# Design review: an antibody Fv against a Methanomicrobiales anti-sigma-factor antagonist

The binder covers a mostly helical surface of an anti-sigma-factor antagonist from Methanomicrobiales. One helix presents serines, leucines and a run of largely basic residues. Beside it, a second helix and the following loop expose mainly hydrophobic side chains.

Target sequence: MALCTVREKGDCLIVTLPVSLDHVEAMALEKELREYVAREPKALLCDMSGSEYISSSGLRVFLAIGKKAKESHVHFGVFALTKFVDHIISMTGFTQIIAIYDTEEAAVRAVSRL

Starting design: VH: QVQLVQSGAEVKKPGESVKVSCKASGYTFTFYNMHWVRQAPGQGLEWMGWINPWNGNTQYNEKFKGRVTITADKSTSTAYMELSSLRSEDTAVYYCARGDLDFDYWGQGTTVTVSS VL: DIQMTQSPSSLSASVGDRVTITCKASQNIRDFFAWYQQKPGKAPKLLISSASSLQSGVPSRFSGSGSGTDFTLTISSLQPEDFATYFCQQVFGATWTFGQGTKVEIK

Computed backbone of the complex, before any changes:
Amino acid sequence: MALCTVREKGDCLIVTLPVSLDHVEAMALEKELREYVAREPKALLCDMSGSEYISSSGLRVFLAIGKKAKESHVHFGVFALTKFVDHIISMTGFTQIIAIYDTEEAAVRAVSRL
Amino acid sequence: QVQLVQSGAEVKKPGESVKVSCKASGYTFTFYNMHWVRQAPGQGLEWMGWINPWNGNTQYNEKFKGRVTITADKSTSTAYMELSSLRSEDTAVYYCARGDLDFDYWGQGTTVTVSS
Amino acid sequence: DIQMTQSPSSLSASVGDRVTITCKASQNIRDFFAWYQQKPGKAPKLLISSASSLQSGVPSRFSGSGSGTDFTLTISSLQPEDFATYFCQQVFGATWTFGQGTKVEIK
Repeated sequence: MALCTVREKGDCLIVTLPVSLDHVEAMALEKELREYVAREPKALLCDMSGSEYISSSGLRVFLAIGKKAKESHVHFGVFALTKFVDHIISMTGFTQIIAIYDTEEAAVRAVSRL
Repeated sequence: QVQLVQSGAEVKKPGESVKVSCKASGYTFTFYNMHWVRQAPGQGLEWMGWINPWNGNTQYNEKFKGRVTITADKSTSTAYMELSSLRSEDTAVYYCARGDLDFDYWGQGTTVTVSS
Repeated sequence: DIQMTQSPSSLSASVGDRVTITCKASQNIRDFFAWYQQKPGKAPKLLISSASSLQSGVPSRFSGSGSGTDFTLTISSLQPEDFATYFCQQVFGATWTFGQGTKVEIK
């Protein structure tokens, strides 16, 4: 069962994530996102509007995908974060690997300037 | 193979500074934060701070703020920790450790002895 | 700072014993938690990440459990190479706090 729904908008591949990510879901998510990175879009953007919870396993997936995207010259970002999720990602100091945007529109606009 | 190799042991006097190096190999240096952790003889582990080697951003344990400086050189894949105004209680083994969240690879440790 | 209270501080056990070490966080840290093993003269070694995920190469006799504030490391059948000091760590807050350690000694 696919965890994400996916759509295109401009030069971006936009995926909507599940509500929560436990260990099993994190493994499946990593596989799906690696496949999207392998398509080499200009950007892979994760819509987090339905996601109120992230485990350390889920965060590790974002870090792994962000590093893979960087190696493949794919821009990787997330948007519509809760305050908690934003804080956790920002506290790790990995905003160079995972770009953070307030909204889908802000993310897409930033990608168009690349 | 991921490897972190630290500089050799140091003997210092109170009031001096020490700078420990940590050379990384076997991975993309800028993709992981580098942490520094110390362990006084017979004691537990004490986190000192981290650096993001990509952009140079740092965070320090408040206990050491003002005395510790962590830097990184991307061209040599080397991180550095400098501790100033040394005291006898700074006698410890100093480790570098790579980590996104927890620390999966550690340097061999550098013994710093501070004695009068 | 998030404080990590580890217990016991030391224990004596025989080869083959089941060993349990606990760690309590001063606030809810979900699963942002790790266990390390340290042998004398060596750097710590990461055993378990995310509270329960064994690192590659770690024997299956090690297991971790817990979430929130209460975490447990279990060694189901102690082996000679398991006599070491074990540290817990929170990776939830900005300070990466360690527990004070549990020394596991031969009885």

All structures and binding outcomes here are computational estimates, and none has been measured. Binder residues are marked HC (heavy chain) or LC (light chain), and unmarked residues are the target's. Numbering runs sequentially along each chain. Each mutant is built on the template, the best design so far, and its mutations carry forward only where stated.

## The CDR3 loops and their neighbors

Mutant 1 is HC W50->F + HC D100->R + LC G93->Q. In the template, HC W50 rests on target G93, HC D100 touches L63 and F94 and forms a salt bridge with K67, and LC G93 grazes M91. The change seems to hurt predicted binding badly. HC F50 moves to M91, LC Q93 brushes H87, and HC R100 keeps L63 and hydrogen-bonds to the T92 backbone. The salt bridge is gone, so charge reversal near K67 is a plausible contributor.

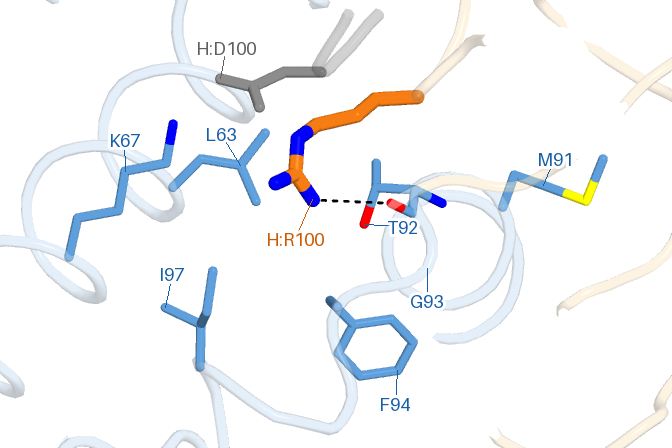
HC D100->R is shown near L63, K67, T92 and F94, with the old side chain gray, the new one orange and target residues blue. Each close-up shows one of several predicted models, with close polar atoms joined by dashes; the text follows the consensus of the predictions, so the two can differ.

Mutant 2 is LC F32->H + LC S49->T + LC A94->S. LC F32 in CDR-L1 lies against S55, S56 and I88, framework residue LC S49 just reaches R60, and LC A94 meets M91. The predicted effect is strongly unfavorable for binding. No reliable pose emerges, so new contacts are unknown. Histidine may be too polar to replace a phenyl ring against I88.

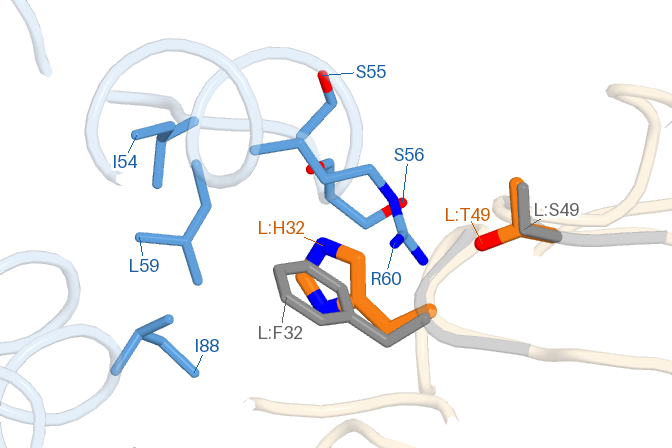
LC F32->H and LC S49->T are laid onto the template's pose, near S55, S56, R60 and I88.

Mutant 3 is HC N33->T + HC L101->G + LC F32->T. HC N33 hydrogen-bonds to the T92 backbone and touches F94, HC L101 covers S56, L59 and R60, and LC F32 spans S55, S56 and I88. Think of this set as a large downgrade to predicted binding. The binder cannot be placed with confidence. Shrinking two hydrophobic side chains around S56 could leave that region poorly filled.

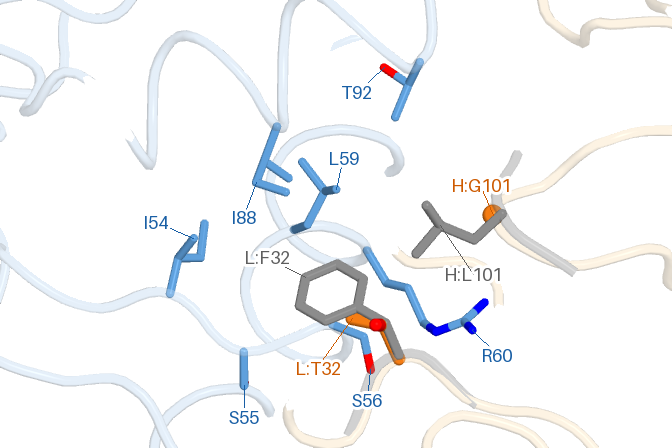
LC F32->T and HC L101->G are superimposed on the template's pose, near S56, L59, R60 and I88.

## The CDR1 loops along the two helices

Mutant 4 is HC Y32->E + LC R30->M + LC F92->L. HC Y32 leans on K67, LC R30 on Y53 and F84, and LC F92 on F84. Engineered into the template, these mutations are predicted to tighten binding, and all three carry forward. HC E32 forms a salt bridge with K67, LC M30 contacts Y53 and I88, and LC L92 contacts I88 and M91. LC F32 also reaches L59. Better charge pairing and nonpolar packing probably outweigh the hydrogen bonds lost by HC N33 and HC N52, though no single mutation can be credited.

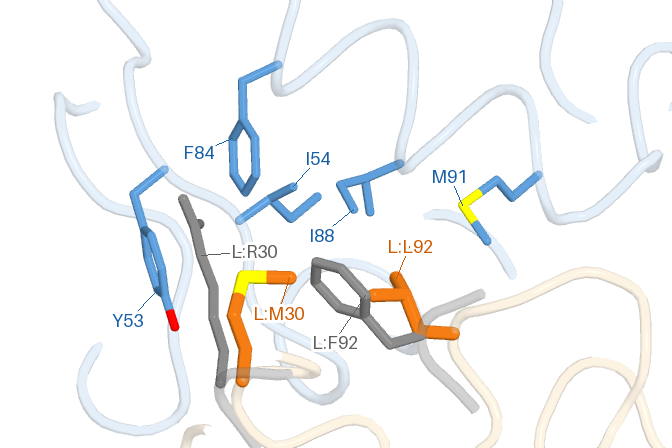
LC R30->M and LC F92->L are shown with Y53, F84, I88 and M91.

Mutant 5 is HC F31->Q + HC W54->Y + HC L101->E. HC F31 lies across K67, K70 and E71, HC W54 in CDR-H2 touches K70, and HC L101 sits against R60 and L63. In the model, the change seems to hurt severely. There is no dependable pose to inspect. Burying a carboxylate near L63 may be costly even with R60 close by.

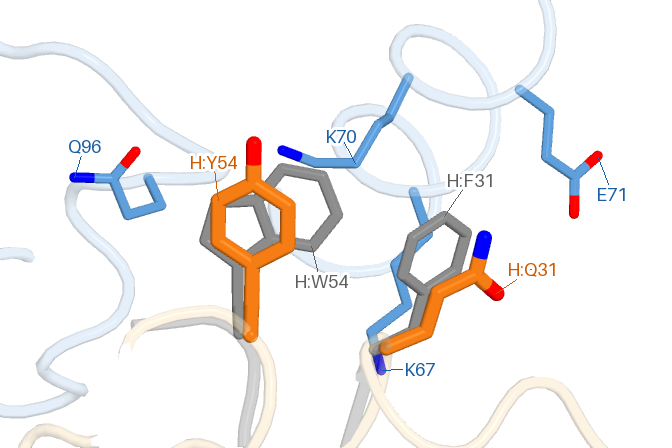
HC F31->Q and HC W54->Y are laid onto the template's pose, near K67, K70, E71 and Q96.

Mutant 6 is HC F31->Q + HC N33->Y + LC F32->T. HC F31 covers K67, K70 and E71, HC N33 now lacks a steady partner, and LC F32 contacts S55, S56, L59 and I88. The computed effect on binding is highly unfavorable. HC Y33 packs against G93, F94 and I97 and hydrogen-bonds to Q96 and the G93 backbone, but HC Q31 retains only K67 and LC T32 only S56. The added loop contacts apparently cannot repay the packing lost along the helices.

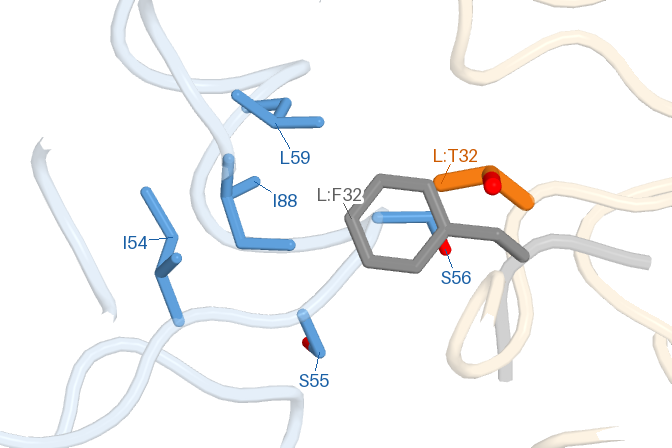
LC F32->T is shown with S55, S56, L59 and I88.

Mutant 7 is HC F31->L alone, replacing the ring that lies over K67, K70 and E71. Think of it as roughly neutral for predicted binding, so the template stands. Leucine touches the same residues, suggesting that an aliphatic group can cover their hydrocarbon stems about as well as a ring.

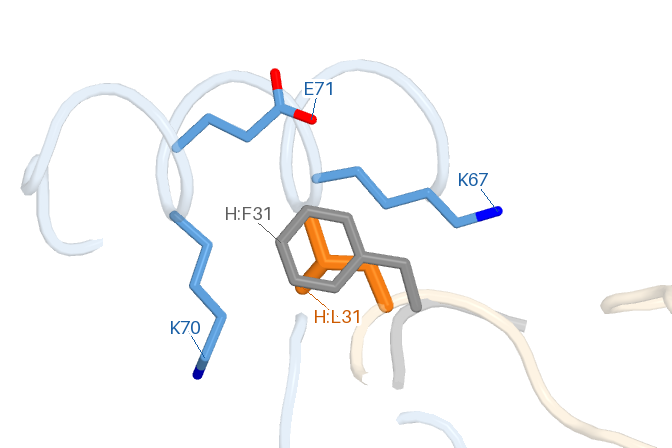
HC F31->L is shown with K67, K70 and E71.

Mutant 8 is HC L101->M + LC D31->Y + LC F32->V. HC L101 meets R60 and L63, LC D31 hydrogen-bonds with both the side chain and backbone of S56, and LC F32 touches S55, S56, L59 and I88. Built into the template, the mutations are expected to loosen binding greatly. The pose is too uncertain to interpret. Tyrosine may not fit aspartate's compact hydrogen-bond network, and valine has less reach than phenylalanine.

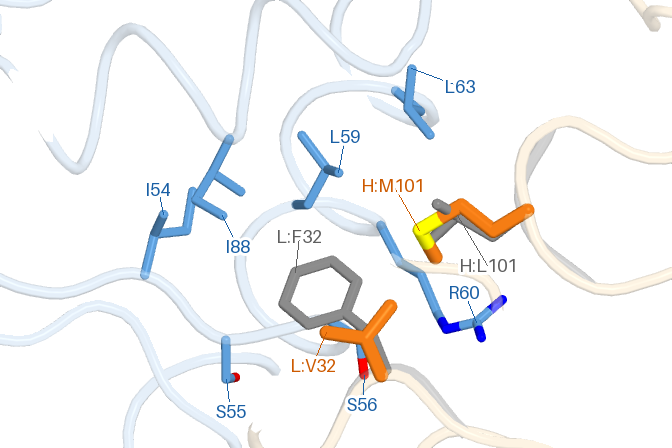
LC F32->V and HC L101->M are overlaid on the template's pose, near S56, L59, R60, L63 and I88.

Mutant 9 is HC N33->L, at a CDR-H1 position with no consistent target contact in the template. The change seems to help predicted binding, and it carries forward. HC L33 settles against I97, while HC L101 gains F94 and LC L92 gains a backbone hydrogen bond with T92. Leucine probably suits this nonpolar patch better than an unpaired amide does.

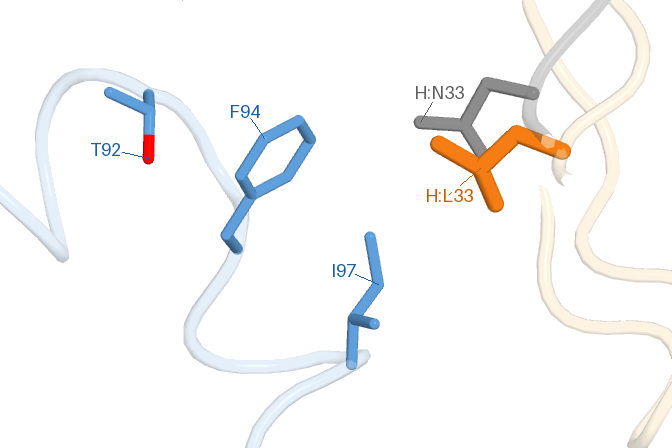
HC N33->L is shown with T92, F94 and I97.

## The charged helix, its serine end and the M91 patch

Mutant 10 is HC F31->D + LC L92->F + LC A94->S. HC F31 touches K70 and E71. In CDR-L3, LC L92 contacts I88 and M91 and pairs backbones with T92, while LC A94 pairs backbones with M91. Think of the combination as a major downgrade to modelled binding. Both LC positions keep their contacts, and HC D31 forms a salt bridge with K70, but HC D100 loses its bridge to K67. That exchange may be costly, though the contacts do not fully explain so large a drop.

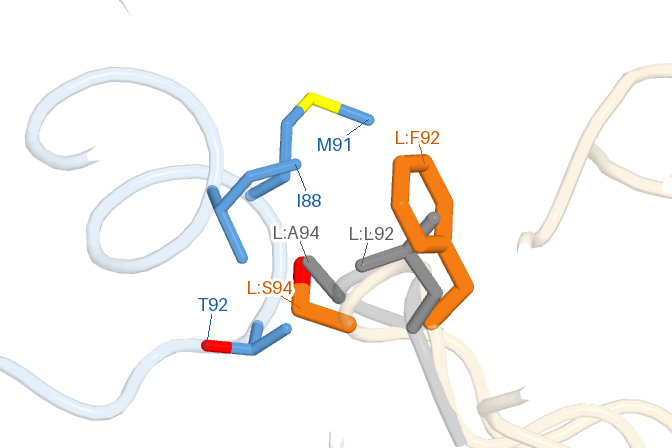
LC L92->F and LC A94->S are shown with I88, M91 and T92.

Mutant 11 is HC D102->Y + LC M30->I + LC D31->G. HC D102 forms a salt bridge with R60, LC M30 covers Y53, F84 and I88, and LC D31 hydrogen-bonds to S56. The predicted effect is very unfavorable for binding. HC Y102 touches R60 and hydrogen-bonds to S56, LC I30 keeps only I88, and LC G31 holds S56 through its backbone alone. Removing both carboxylates likely contributes, as may the reduced packing.

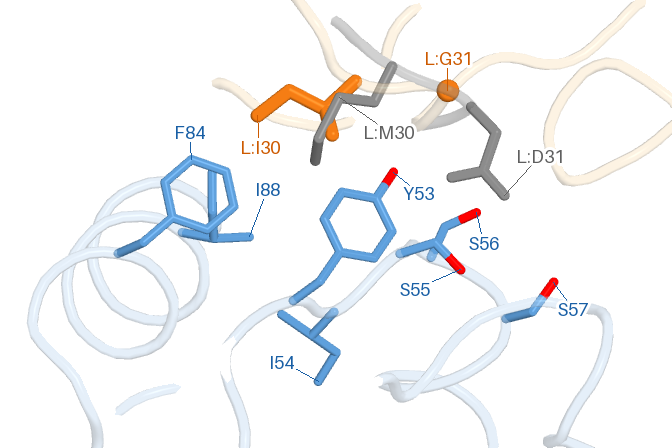
LC M30->I and LC D31->G are shown with Y53, S56, F84 and I88.

Mutant 12 is HC F31->D + HC L33->I + HC T58->V. HC F31 rests on K70 and E71, HC L33 rests on I97, and HC T58 makes no lasting contact. Introduced into the template, these mutations are predicted to loosen binding. HC I33 keeps I97 and HC V58 remains unengaged. HC D31 pairs with K70 but sits close to E71, where repulsion and lost packing may outweigh the salt bridge.

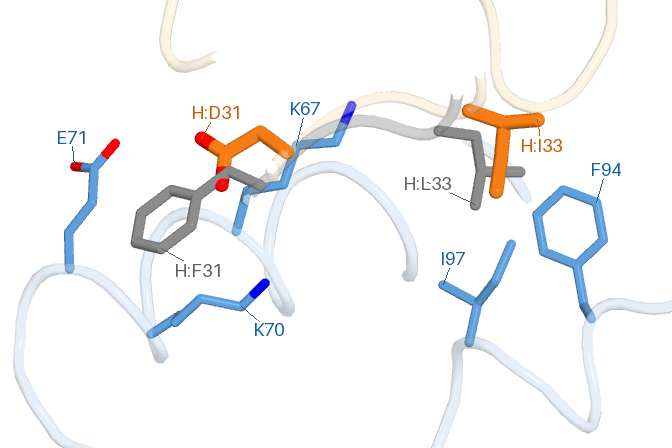
HC F31->D and HC L33->I are shown with K70, E71, F94 and I97.

## The F94 loop and the adjoining helices

Mutant 13 is LC W96->R, replacing a CDR-L3 ring that contacts F94. The change seems to hurt computed binding. Arginine finds no stable partner, and the HC contacts shift: some form at K67, G93 and Q96, while HC L33 loses I97 and HC L101 loses L63. The cost may come from this rearrangement as much as from the missing ring.

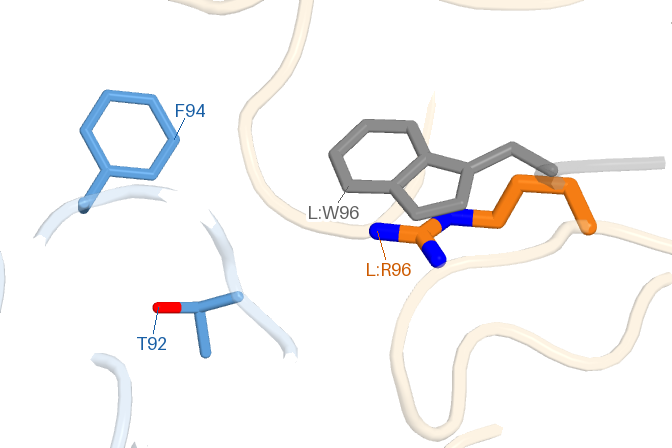
LC W96->R is shown with T92 and F94.

Mutant 14 is HC D100->T, at the CDR-H3 residue that touches L63 and forms a salt bridge with K67. The expected effect is unfavorable for binding. Threonine contacts L63, F94 and I97, but the bridge disappears and HC R98 now lies near the similarly charged K67. This single mutation suggests that negative charge matters more here than extra packing.

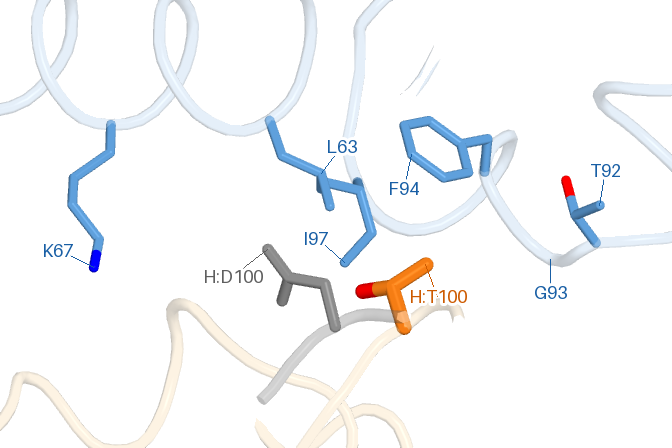
HC D100->T is shown with L63, K67, F94 and I97.

Mutant 15 is HC F31->L + HC N57->K + LC W96->R. HC F31 contacts K70 and E71, HC N57 in CDR-H2 skims Q96, and LC W96 lies against F94. Think of this set as an upgrade to predicted binding, and it becomes the template. HC L31 covers K67 as well as K70 and E71, while HC K57 only grazes Q96 and LC R96 only brushes T92 and F94. These contacts leave the gain largely unexplained. HC F31->L was neutral on an earlier template, LC W96->R was unfavorable alone, and HC N57->K is not isolated, so the credit stays with the combination.

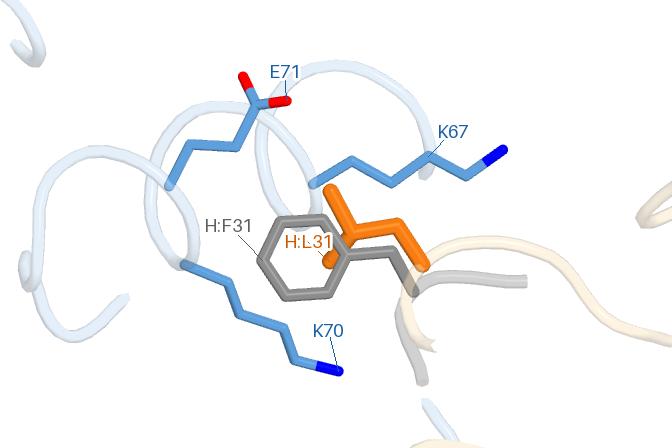
HC F31->L is shown beside K67, K70 and E71.

Mutant 16 is LC F32->L + LC S49->D + LC L92->Q. LC F32 spans S55, S56, L59 and I88, LC S49 lightly touches R60, and LC L92 contacts I88, M91 and the T92 backbone. Engineered into the template, the mutations are predicted to loosen binding sharply. LC D49 gains a salt bridge with R60, but LC L32 keeps only S56 and L59, and LC Q92 keeps only M91 and T92. Both withdraw from I88, which plausibly costs more than the new bridge returns.

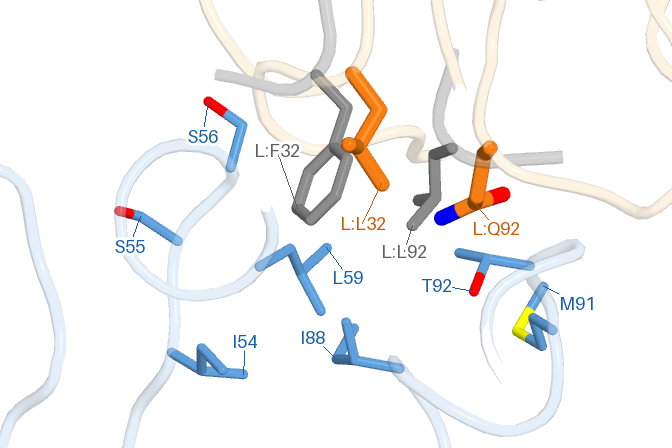
LC F32->L and LC L92->Q are shown with S56, L59, I88, M91 and T92.

## The whole interface

The best design is mutant 15, which is predicted to bind far better than the start and has a confidently modelled interface. It carries HC F31->L + HC Y32->E + HC N33->L + HC N57->K + LC R30->M + LC F92->L + LC W96->R.

Final design: VH: QVQLVQSGAEVKKPGESVKVSCKASGYTFTLELMHWVRQAPGQGLEWMGWINPWNGKTQYNEKFKGRVTITADKSTSTAYMELSSLRSEDTAVYYCARGDLDFDYWGQGTTVTVSS VL: DIQMTQSPSSLSASVGDRVTITCKASQNIMDFFAWYQQKPGKAPKLLISSASSLQSGVPSRFSGSGSGTDFTLTISSLQPEDFATYFCQQVLGATRTFGQGTKVEIK

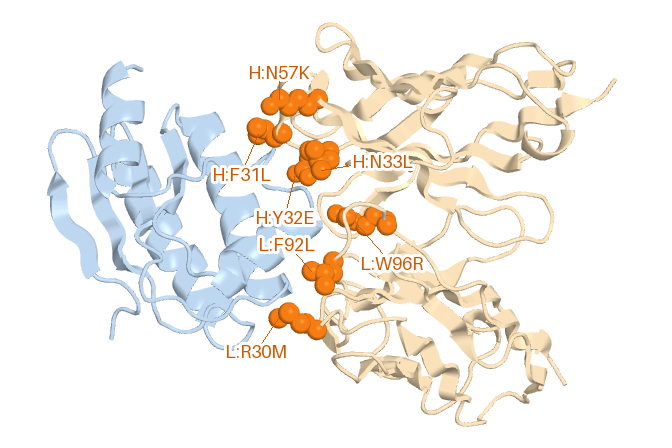
The final complex is shown with the target pale blue, the binder pale orange and side chains that differ from the start as orange spheres.

Along the charged helix, the predictions favor acidic side chains at HC 32 and HC 100 facing K67 and at HC 102 facing R60, with LC D31 hydrogen-bonding to S56. HC 100 has the most direct support. HC 31 does best with leucine or phenylalanine lying across K70 and E71.

On the nonpolar surface, they favor leucine at HC 33 near F94 and I97, another choice supported by a single mutation. They also favor leucine at HC 101, and LC M30, LC F32 and LC L92 around I88. Every mutant that replaces LC F32 or HC L101 is predicted to bind far worse, though each carries other mutations too.

The predictions argue against removing or reversing the charge at HC 100, placing aspartate at HC 31 beside E71, and trading packing around I88 for polar contacts elsewhere. Arginine at LC 96 is supported only together with HC L31 and HC K57.